The target is a DUF4259 domain-containing protein from Maritimibacter.

Target sequence: MGASGANLFEDDASMDWLEGYRASGAGAVASALDTAAGTPVTDYLDMDQGAAARAAAEVVAVAHGAFPSGMSQDRLDLLNAHGSDVRAMDSIKSRATSALDRLISENSELHEVWMDSDAQSDWVAAMNDLRRRLG

Starting minibinder: SFFFHREARKLLKRLVEVVIRKGLAGSLSEREVRRKLRRAVVRLKEENPGMSDEEIIEILIERAERGEDMSPYLQ

Predicted structure:
């Protein structure tokens, strides 16, 4: 079964970012999305920045009620810790989509690591599902 | 995969730092070196399934510290 959000919690960089997000608030979401989207494809988006942007995009999707399948309530509560503030941010869904497009493009270390793994197909499915959930 | 773990990323960073410090990277940027060495580790694991990723990276660090030619791993 492809768990479209499950690989998020197997990535230490994503988990580190989520803990910081929980502690500091919704501003971390905008910062992570803008960092990724603002990194031109001629520059290298490192794995920590890509992981933060992916996690932030999942936060945006969950804040708008678009839940990944198979995710426990505790994990949904973590993602949605600042959901109302995230929903109130200007154009946050389109900013999340832009960041997602950047992190799945060339010169993205997170993309390269997943494409070199035996879980490539699951990750591609998760990214496609996230894009769909962001609308 | 091994590269999603904090310890793996620390080891790879150390390997990259040694290769750069020892002048073994030629004209490659740090980012190019990191990418190529990460892919070399993936290939070496496939070729040597009985070795852990940690063992492979530690061997490469030792070779780089000795100033050995790293070009086979920077392809």
């Amino acid at each position: 079964m492809g768990a479209s959000g499950a690989n998020l919690f197997e990535d230490d960089a994503s988990m580190d970012w989520l803990e910081g997000y929980r502690a500091s608030g919704a501003g971390a979401v905008a910062s992570a999305l803008d960092t990724a989207a603002g990194t031109p494809v001629t520059d290298y988006l490192d794995m920590d920045q890509g992981a933060a942007a992916r996690a932030a995009a999942e936060v945006v999707a969950v804040a708008h009620g678009a839940f990944p399948s198979g995710m426990s309530q505790d994990r949904l509560d973590l993602l949605n810790a600042h959901g109302s503030d995230v929903r109130a941010m200007d154009s946050i869904k389109s900013r999340a989509t832009s960041a997602l497009d950047r992190l799945i493009s060339e010169n993205s270390e997170l993309h390269e690591v997943w494409m070199d793994s035996d879980a490539q197909s699951d990750w591609v499915a998760a990214m496609n599902d996230l894009r769909r959930r962001l609308g | 995969s091994f590269f999603f773990h904090r310890e793996a990323r620390k080891l790879l960073k150390r390997l990259v730092e040694v290769v750069i410090r020892k002048g073994l990277a030629g004209s490659l940027s740090e980012r190019e070196v990191r990418r190529k060495l990460r892919r070399a580790v993936v290939r070496l694991k496939e070729e040597n399934p009985g070795m852990s990723d940690e063992e492979i990276i530690e061997i490469l660090i030792e070779r780089a510290e000795r100033g050995e030619d790293m070009s086979p791993y920077l392809q």

All structures and binding effects described here come from computation, not from measurement.

## Design 1: R9L

R9, on the binder's first helix, forms salt bridges with target D11 and D48 and rests against A13 and M47. R9L replaces it with a shorter, uncharged side chain. By the model, this design is less likely to bind than the starting sequence, which remains the parent, the best design so far. No reliable complex is predicted, so the cause is uncertain, but leucine plausibly makes a poor neighbour for two carboxylates.

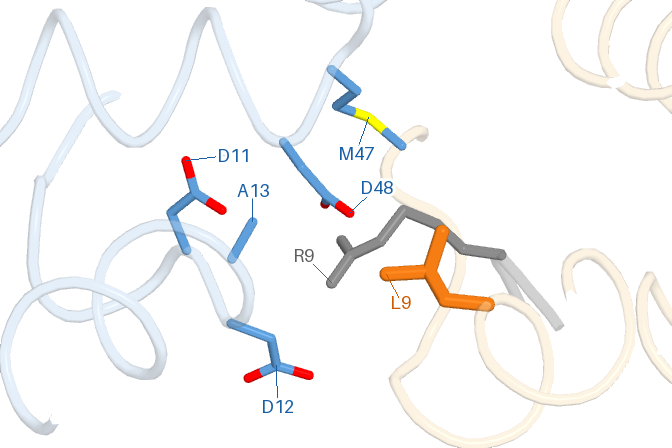
R9L near target D11, D12, A13, M47 and D48, with the old side chain in gray, the new one in orange and target residues in blue. Throughout, dashed lines are the polar contacts of just the one model drawn; the text counts only contacts that most of the models share.

## Design 2: R39K

On the binder's second helix, R39 pairs with target D116, and R39K keeps its positive charge. The score is essentially unchanged, and the parent keeps R39. Lysine only grazes E112 and D116, which suggests that this salt bridge contributes little.

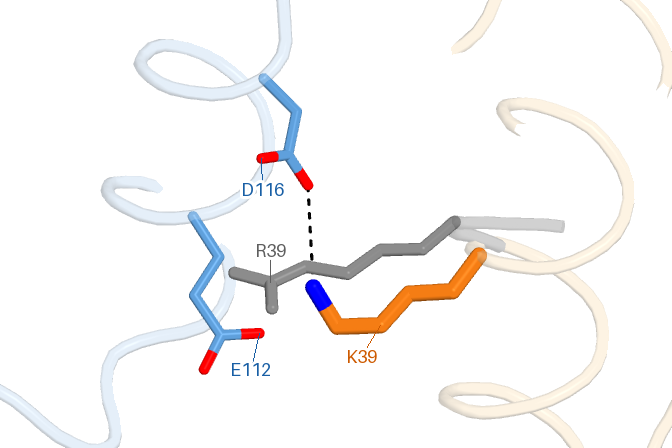
R39K beside target E112 and D116.

## Design 3: R34Q

R34Q neutralizes a second-helix arginine that lies against target Y44 and forms a salt bridge with E109. The model finds binding about as likely as before, and the mutation is not kept. Glutamine hydrogen-bonds to E109, while binder R6 gains a salt bridge with target D12. A neutral donor apparently can stand in for the charge at position 34.

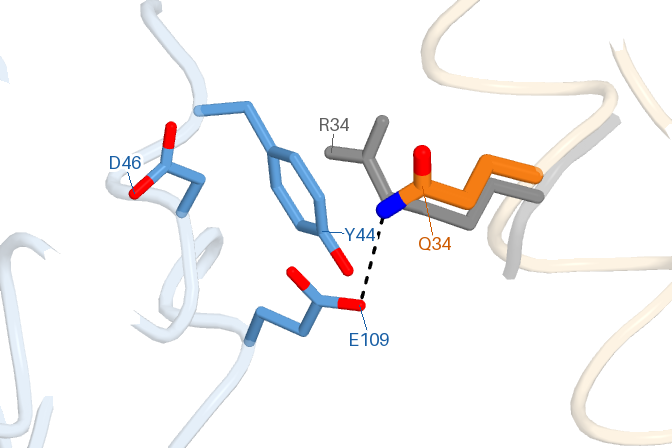
R34Q with target Y44, D46 and E109.

## Design 4: R9E

R9E reverses the charge that pairs with target D11 and D48. By the score, the design is about level with the parent, which stays in place.

E9 hardly reaches target M47, and the binder shifts. In its N-terminal loop, F4 loses several contacts, while F2 meets target V113 and F3 meets L110 and W114. These new hydrophobic contacts may offset the lost salt bridges, a compensation not seen with leucine.

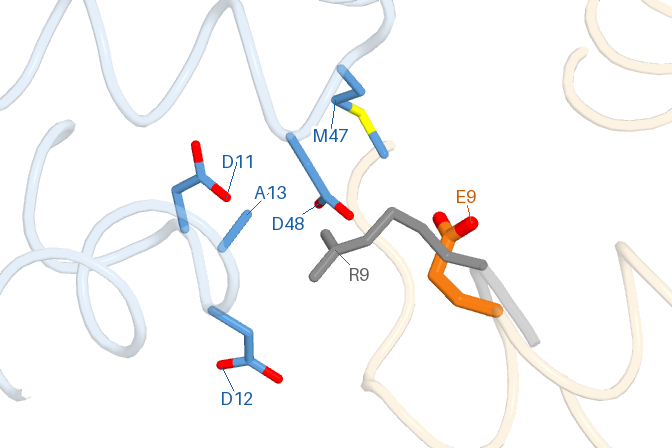
R9E among target D11, D12, A13, M47 and D48.

## Design 5: R38H

From the second helix, R38 forms salt bridges with target E112 and D116 and leans on V113. The R38H design is inferior by the score and is dropped. The model cannot place it with confidence. Histidine is shorter and mostly neutral, so it probably cannot span the two acids.

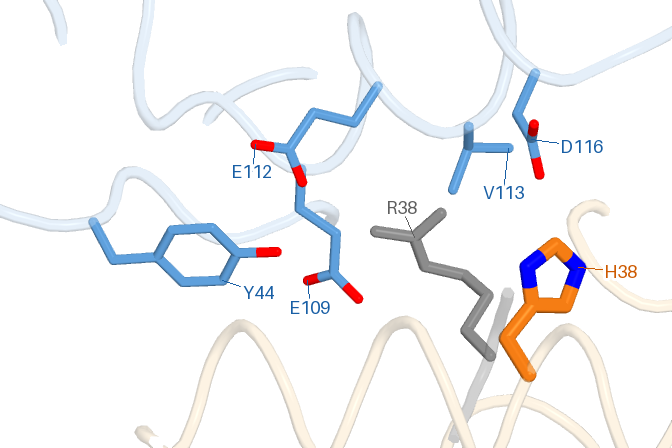
R38H near target Y44, E109, E112, V113 and D116.

## Design 6: H5K/E7R/R34Y

H5K changes a loop residue that only brushes target D12, and E7R changes a first-helix residue with no lasting target contact. R34Y replaces the arginine lying against target Y44 and E109. This design is far more likely to bind, by the model, and becomes the parent with all three mutations.

Y34 lies against the same two residues and hydrogen-bonds to E109, combining an aromatic surface with a donor. K5 and R7 add no contacts, though their charge may suit this acidic target. In the loop, F2 settles onto target V113, W114 and S117, while F4 leaves M47 and V113 and loses its backbone hydrogen bond with D12. This design alone cannot assign the gain to any one mutation.

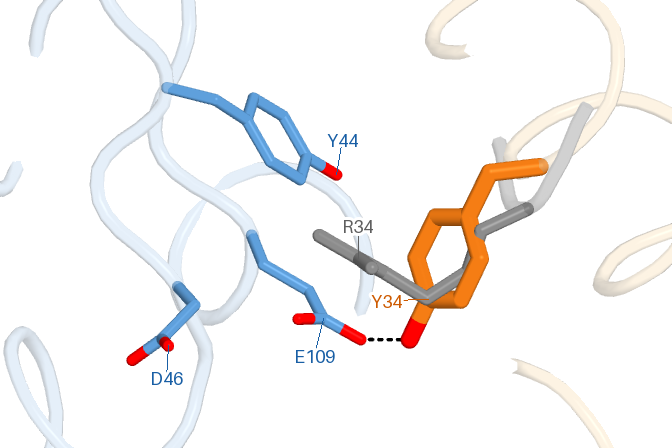
R34Y beside target Y44, D46 and E109.

## Design 7: R31Y

In the new parent, R31 on the second helix touches target Y44 and hydrogen-bonds to N107 and the backbone of T42. R31Y proves superior by the score and is carried forward. Tyrosine retains only the Y44 contact, and binder K13 gains a salt bridge with target D46. A ring against Y44 may be worth more than exposed hydrogen bonds, which compete with water, and the new salt bridge may also help.

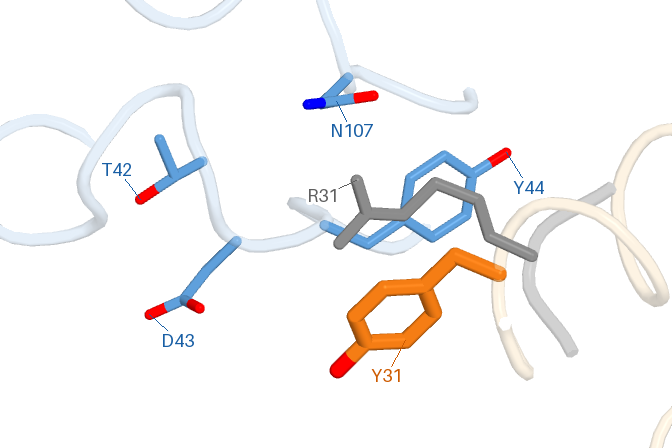
R31Y with target T42, D43, Y44 and N107.

## Design 8: R6H

R6H alters a first-helix residue whose backbone hydrogen-bonds to target D12 and whose side chain pairs with D16. The model rates binding as less likely, so R6 stays. The backbone bond survives, but the D16 salt bridge does not. Binder R9 also loses target D12 and M47, and K13 switches from D46 to D48. Arginine's reach and charge seem to help hold this helix against the acids.

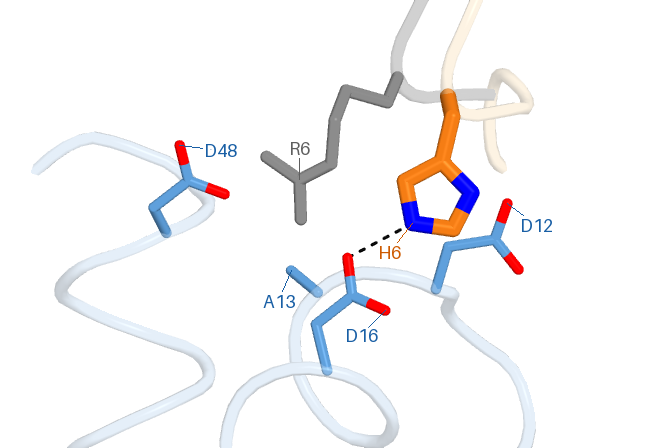
R6H near target D12, A13, D16 and D48.

## Design 9: F3L/R9G/R38A

The parent's F3 sits in a largely hydrophobic patch formed by target M47, L110, V113 and W114, bordered by E10 and D11. Binder R9 now pairs with D12 and D48, while R38 pairs with E109 and E112 and hydrogen-bonds to Y44. F3L/R9G/R38A shrinks all three side chains.

The result is far inferior by the score and is discarded. No dependable binding arrangement emerges. Lost packing and lost charge are both likely causes, and glycine may weaken the first helix, but these effects cannot be separated.

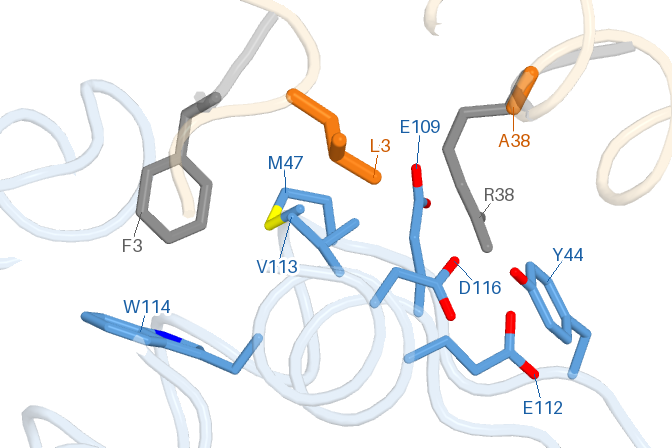
F3L and R38A laid onto the parent's pose, with target Y44, M47, E109, E112, V113, W114 and D116.

## Design 10: F3Y

F3Y adds a hydroxyl to the ring that sits among target M47, L110, V113 and W114. Binding becomes far less likely, by the model, and F3 is retained. Tyrosine hydrogen-bonds to the backbone of target E10 but loses the packing that phenylalanine had. The patch probably cannot accommodate the polar group, and a hydrogen bond is poor compensation for a buried ring.

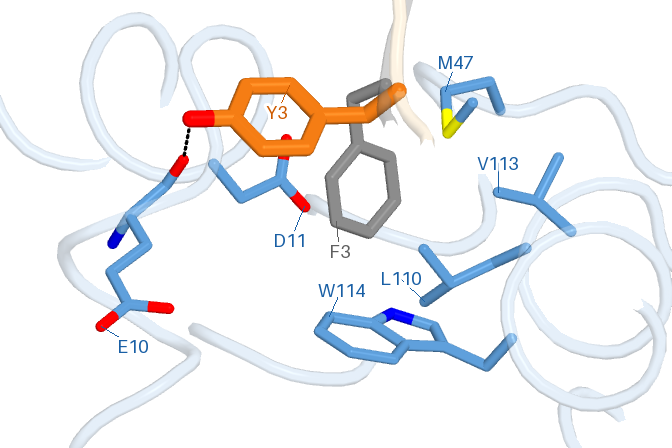
F3Y with target E10, D11, M47, L110, V113 and W114.

## Design 11: F3S/K13R/Y31F

F3S removes the ring from the hydrophobic patch, K13R changes the first-helix partner of target D46, and Y31F takes the hydroxyl off the ring touching target Y44. By the score, the combination is greatly inferior, and none of it is kept.

The binder docks differently: F31 occupies the patch, S3 lies by target Y44, and R13 pairs with D116. The patch appears to attract a phenyl ring, but filling it from position 31 sacrifices the parent's arrangement.

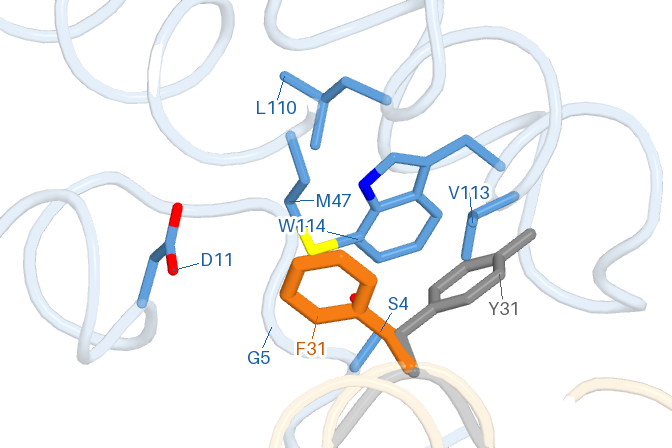
Y31F near target D11, M47, L110, V113 and W114, with the parent laid onto the new pose.

## Design 12: F2P

Loop residue F2 covers target V113, W114, S117 and A119. With F2P, the model considers the design less likely to bind, and the parent stands. Proline keeps the first three neighbours but misses A119, and the salt bridges from binder R9 to D12 and K13 to D46 disappear. Its small ring probably covers this surface less fully.

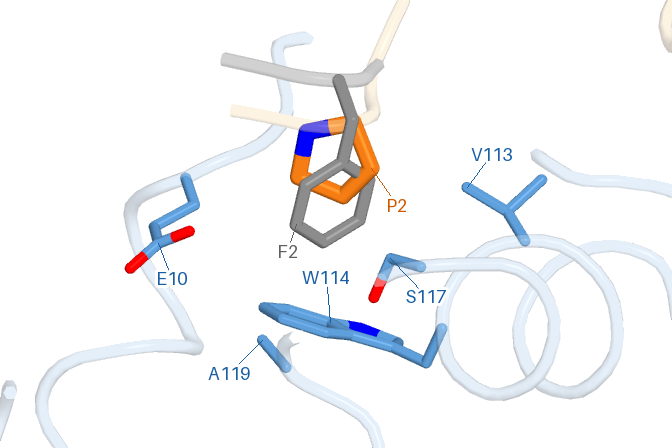
F2P beside target E10, V113, W114, S117 and A119.

## Design 13: Y34F

Binder Y34 rests on target Y44 and hydrogen-bonds to E109, and Y34F removes only its hydroxyl. The score places this design far below the parent, so tyrosine remains. Phenylalanine still touches E109 but loses both the hydrogen bond and the Y44 contact, while the salt bridges of the first helix rearrange. The hydroxyl may position the ring as well as bond to the acid.

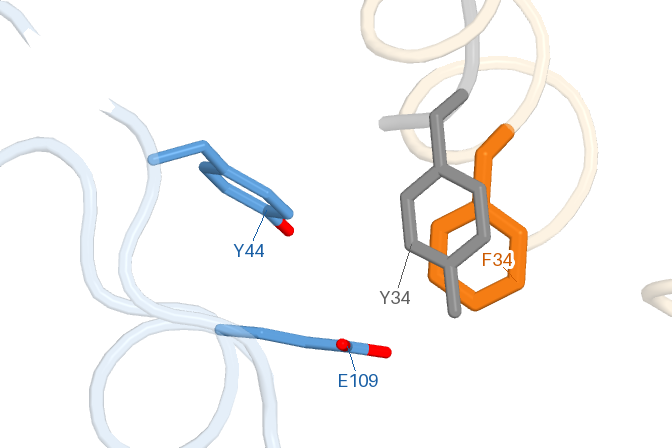
Y34F with target Y44 and E109.

## Design 14: Y31G

Y31G deletes a side chain whose only steady partner is target Y44. The design is inferior by the score and is set aside. Glycine scarcely meets Y44, and binder F3 loses target L110. This supports a packing role for the ring, although glycine could also loosen the second helix.

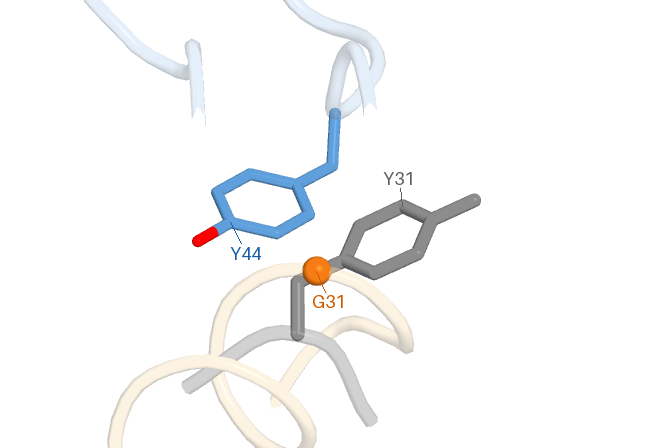
Y31G next to target Y44.

## Design 15: F2R

F2R puts a charge where phenylalanine lies over target V113, W114, S117 and A119. By the model, this design is much less likely to bind, and it is not adopted. The binder takes a different orientation, with the backbone of R2 hydrogen-bonded to target D46. Even on an acidic target, positive charge seems unable to replace a hydrophobic contact.

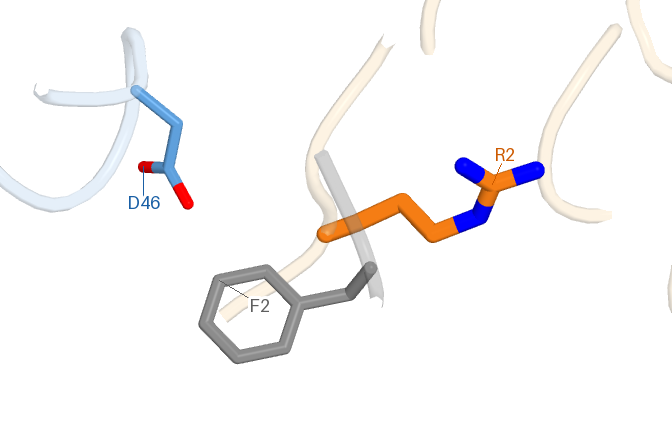
F2R near target D46, with the parent laid onto the new pose.

## Design 16: Y34R

Y34R restores the starting residue in place of the tyrosine that engages target Y44 and E109. The reversion is far inferior by the score, and the parent keeps Y34.

Arginine touches both residues and forms a salt bridge with E109, but binder F3 loses target L110 and K13 loses D46. Because K5 and R7 are still present, this comparison isolates the value of tyrosine in the current parent. Taken with the glutamine and phenylalanine results, it suggests that the ring and the donor work best together.

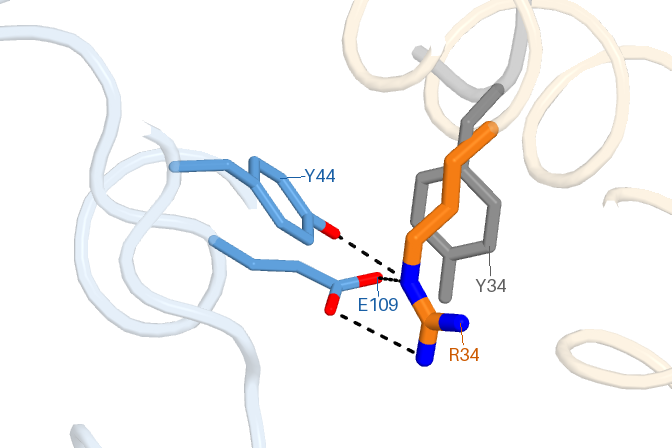
Y34R with target Y44 and E109.

## Design 17: R9N/Y34P/R35D

R9N removes the charge facing target D12 and D48, and Y34P replaces the ring on Y44 and E109. R35D reverses a second-helix charge that pairs with target E112 and hydrogen-bonds to N107. The model judges binding far less likely, and the parent is unchanged. With no trustworthy complex to inspect, the reasons are conjectural: proline may disrupt the helix, aspartate may repel E112, and asparagine cannot form salt bridges.

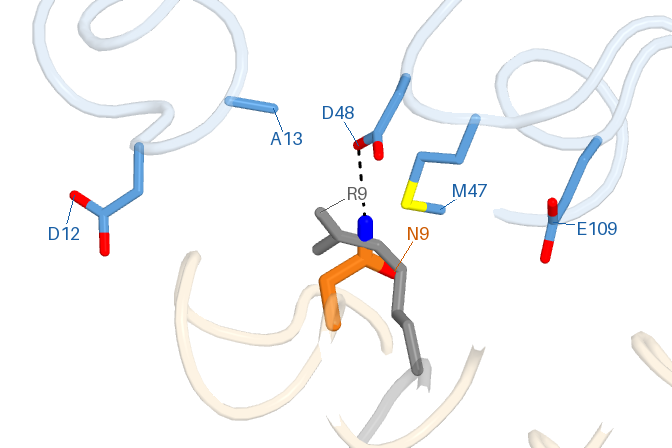
R9N near target D12, A13, M47, D48 and E109.

## Design 18: F2L

F2L swaps the ring over target V113, W114, S117 and A119 for an aliphatic side chain. This design is far inferior by the score, so F2 stays. Leucine touches all of these residues except A119. A broad aromatic face may matter here, but the contacts explain neither the size of the drop nor why proline costs less.

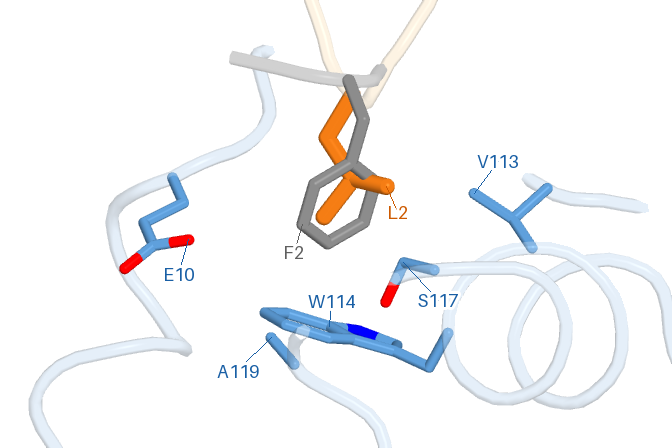
F2L beside target E10, V113, W114, S117 and A119.

## Design 19: F4M

F4 occupies the hydrophobic patch in the starting design, but in the parent it only skims target D12. F4M makes the design more likely to bind, by the model, and is kept. Methionine has no persistent contact with the target, so the contacts do not account for the gain.

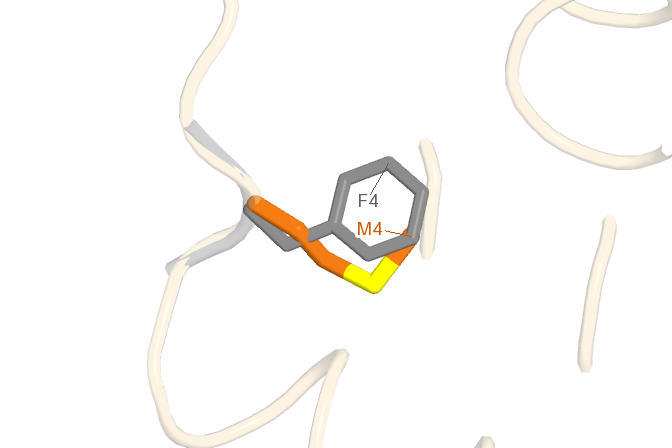
F4M, with no target residue close enough to be drawn.

## The overall best design

The best design carries F4M/H5K/E7R/R31Y/R34Y and is far superior to the starting binder by the score.

Final sequence: SFFMKRRARKLLKRLVEVVIRKGLAGSLSEYEVYRKLRRAVVRLKEENPGMSDEEIIEILIERAERGEDMSPYLQ

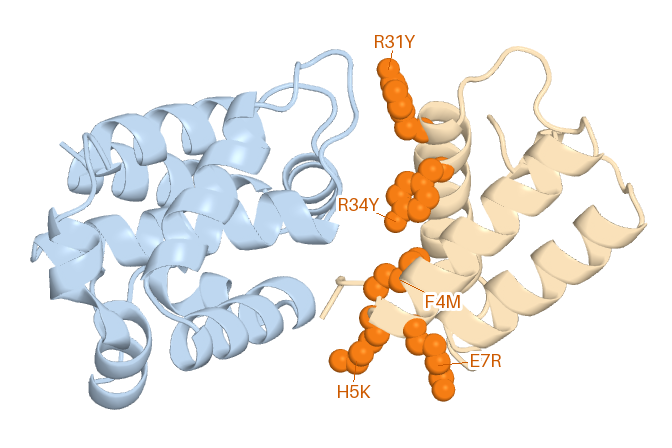
The final complex, with the target in pale blue, the binder in pale orange and side chains that differ from the start as orange spheres.

The predictions favor two aromatic anchors on the binder. In the N-terminal loop, F3 fills the target patch of M47, L110, V113 and W114, while F2 covers V113, W114 and S117. Phenylalanine is preferred over every replacement tried at either position. On the second helix, Y31 and Y34 both lie against target Y44, and position 34 also calls for the hydroxyl that reaches E109.

Around these anchors, the predictions favor long, positive side chains. Binder R6, R9 and K13 face target D12, D16, D46 and D48, while R35 and R38 serve the area of E109 and E112. Single mutations support R6 and R38 most clearly; the evidence for R9 is mixed, and K13 and R35 are never changed alone. Position 39 tolerates lysine, and position 4 does better with methionine once F3 holds the patch.

The changes to avoid, by the model, are a polar group at binder position 3, loss of the aromatic ring at 2, 31 or 34, loss of the hydroxyl at 34, histidine at 6 or 38, and leucine at 9.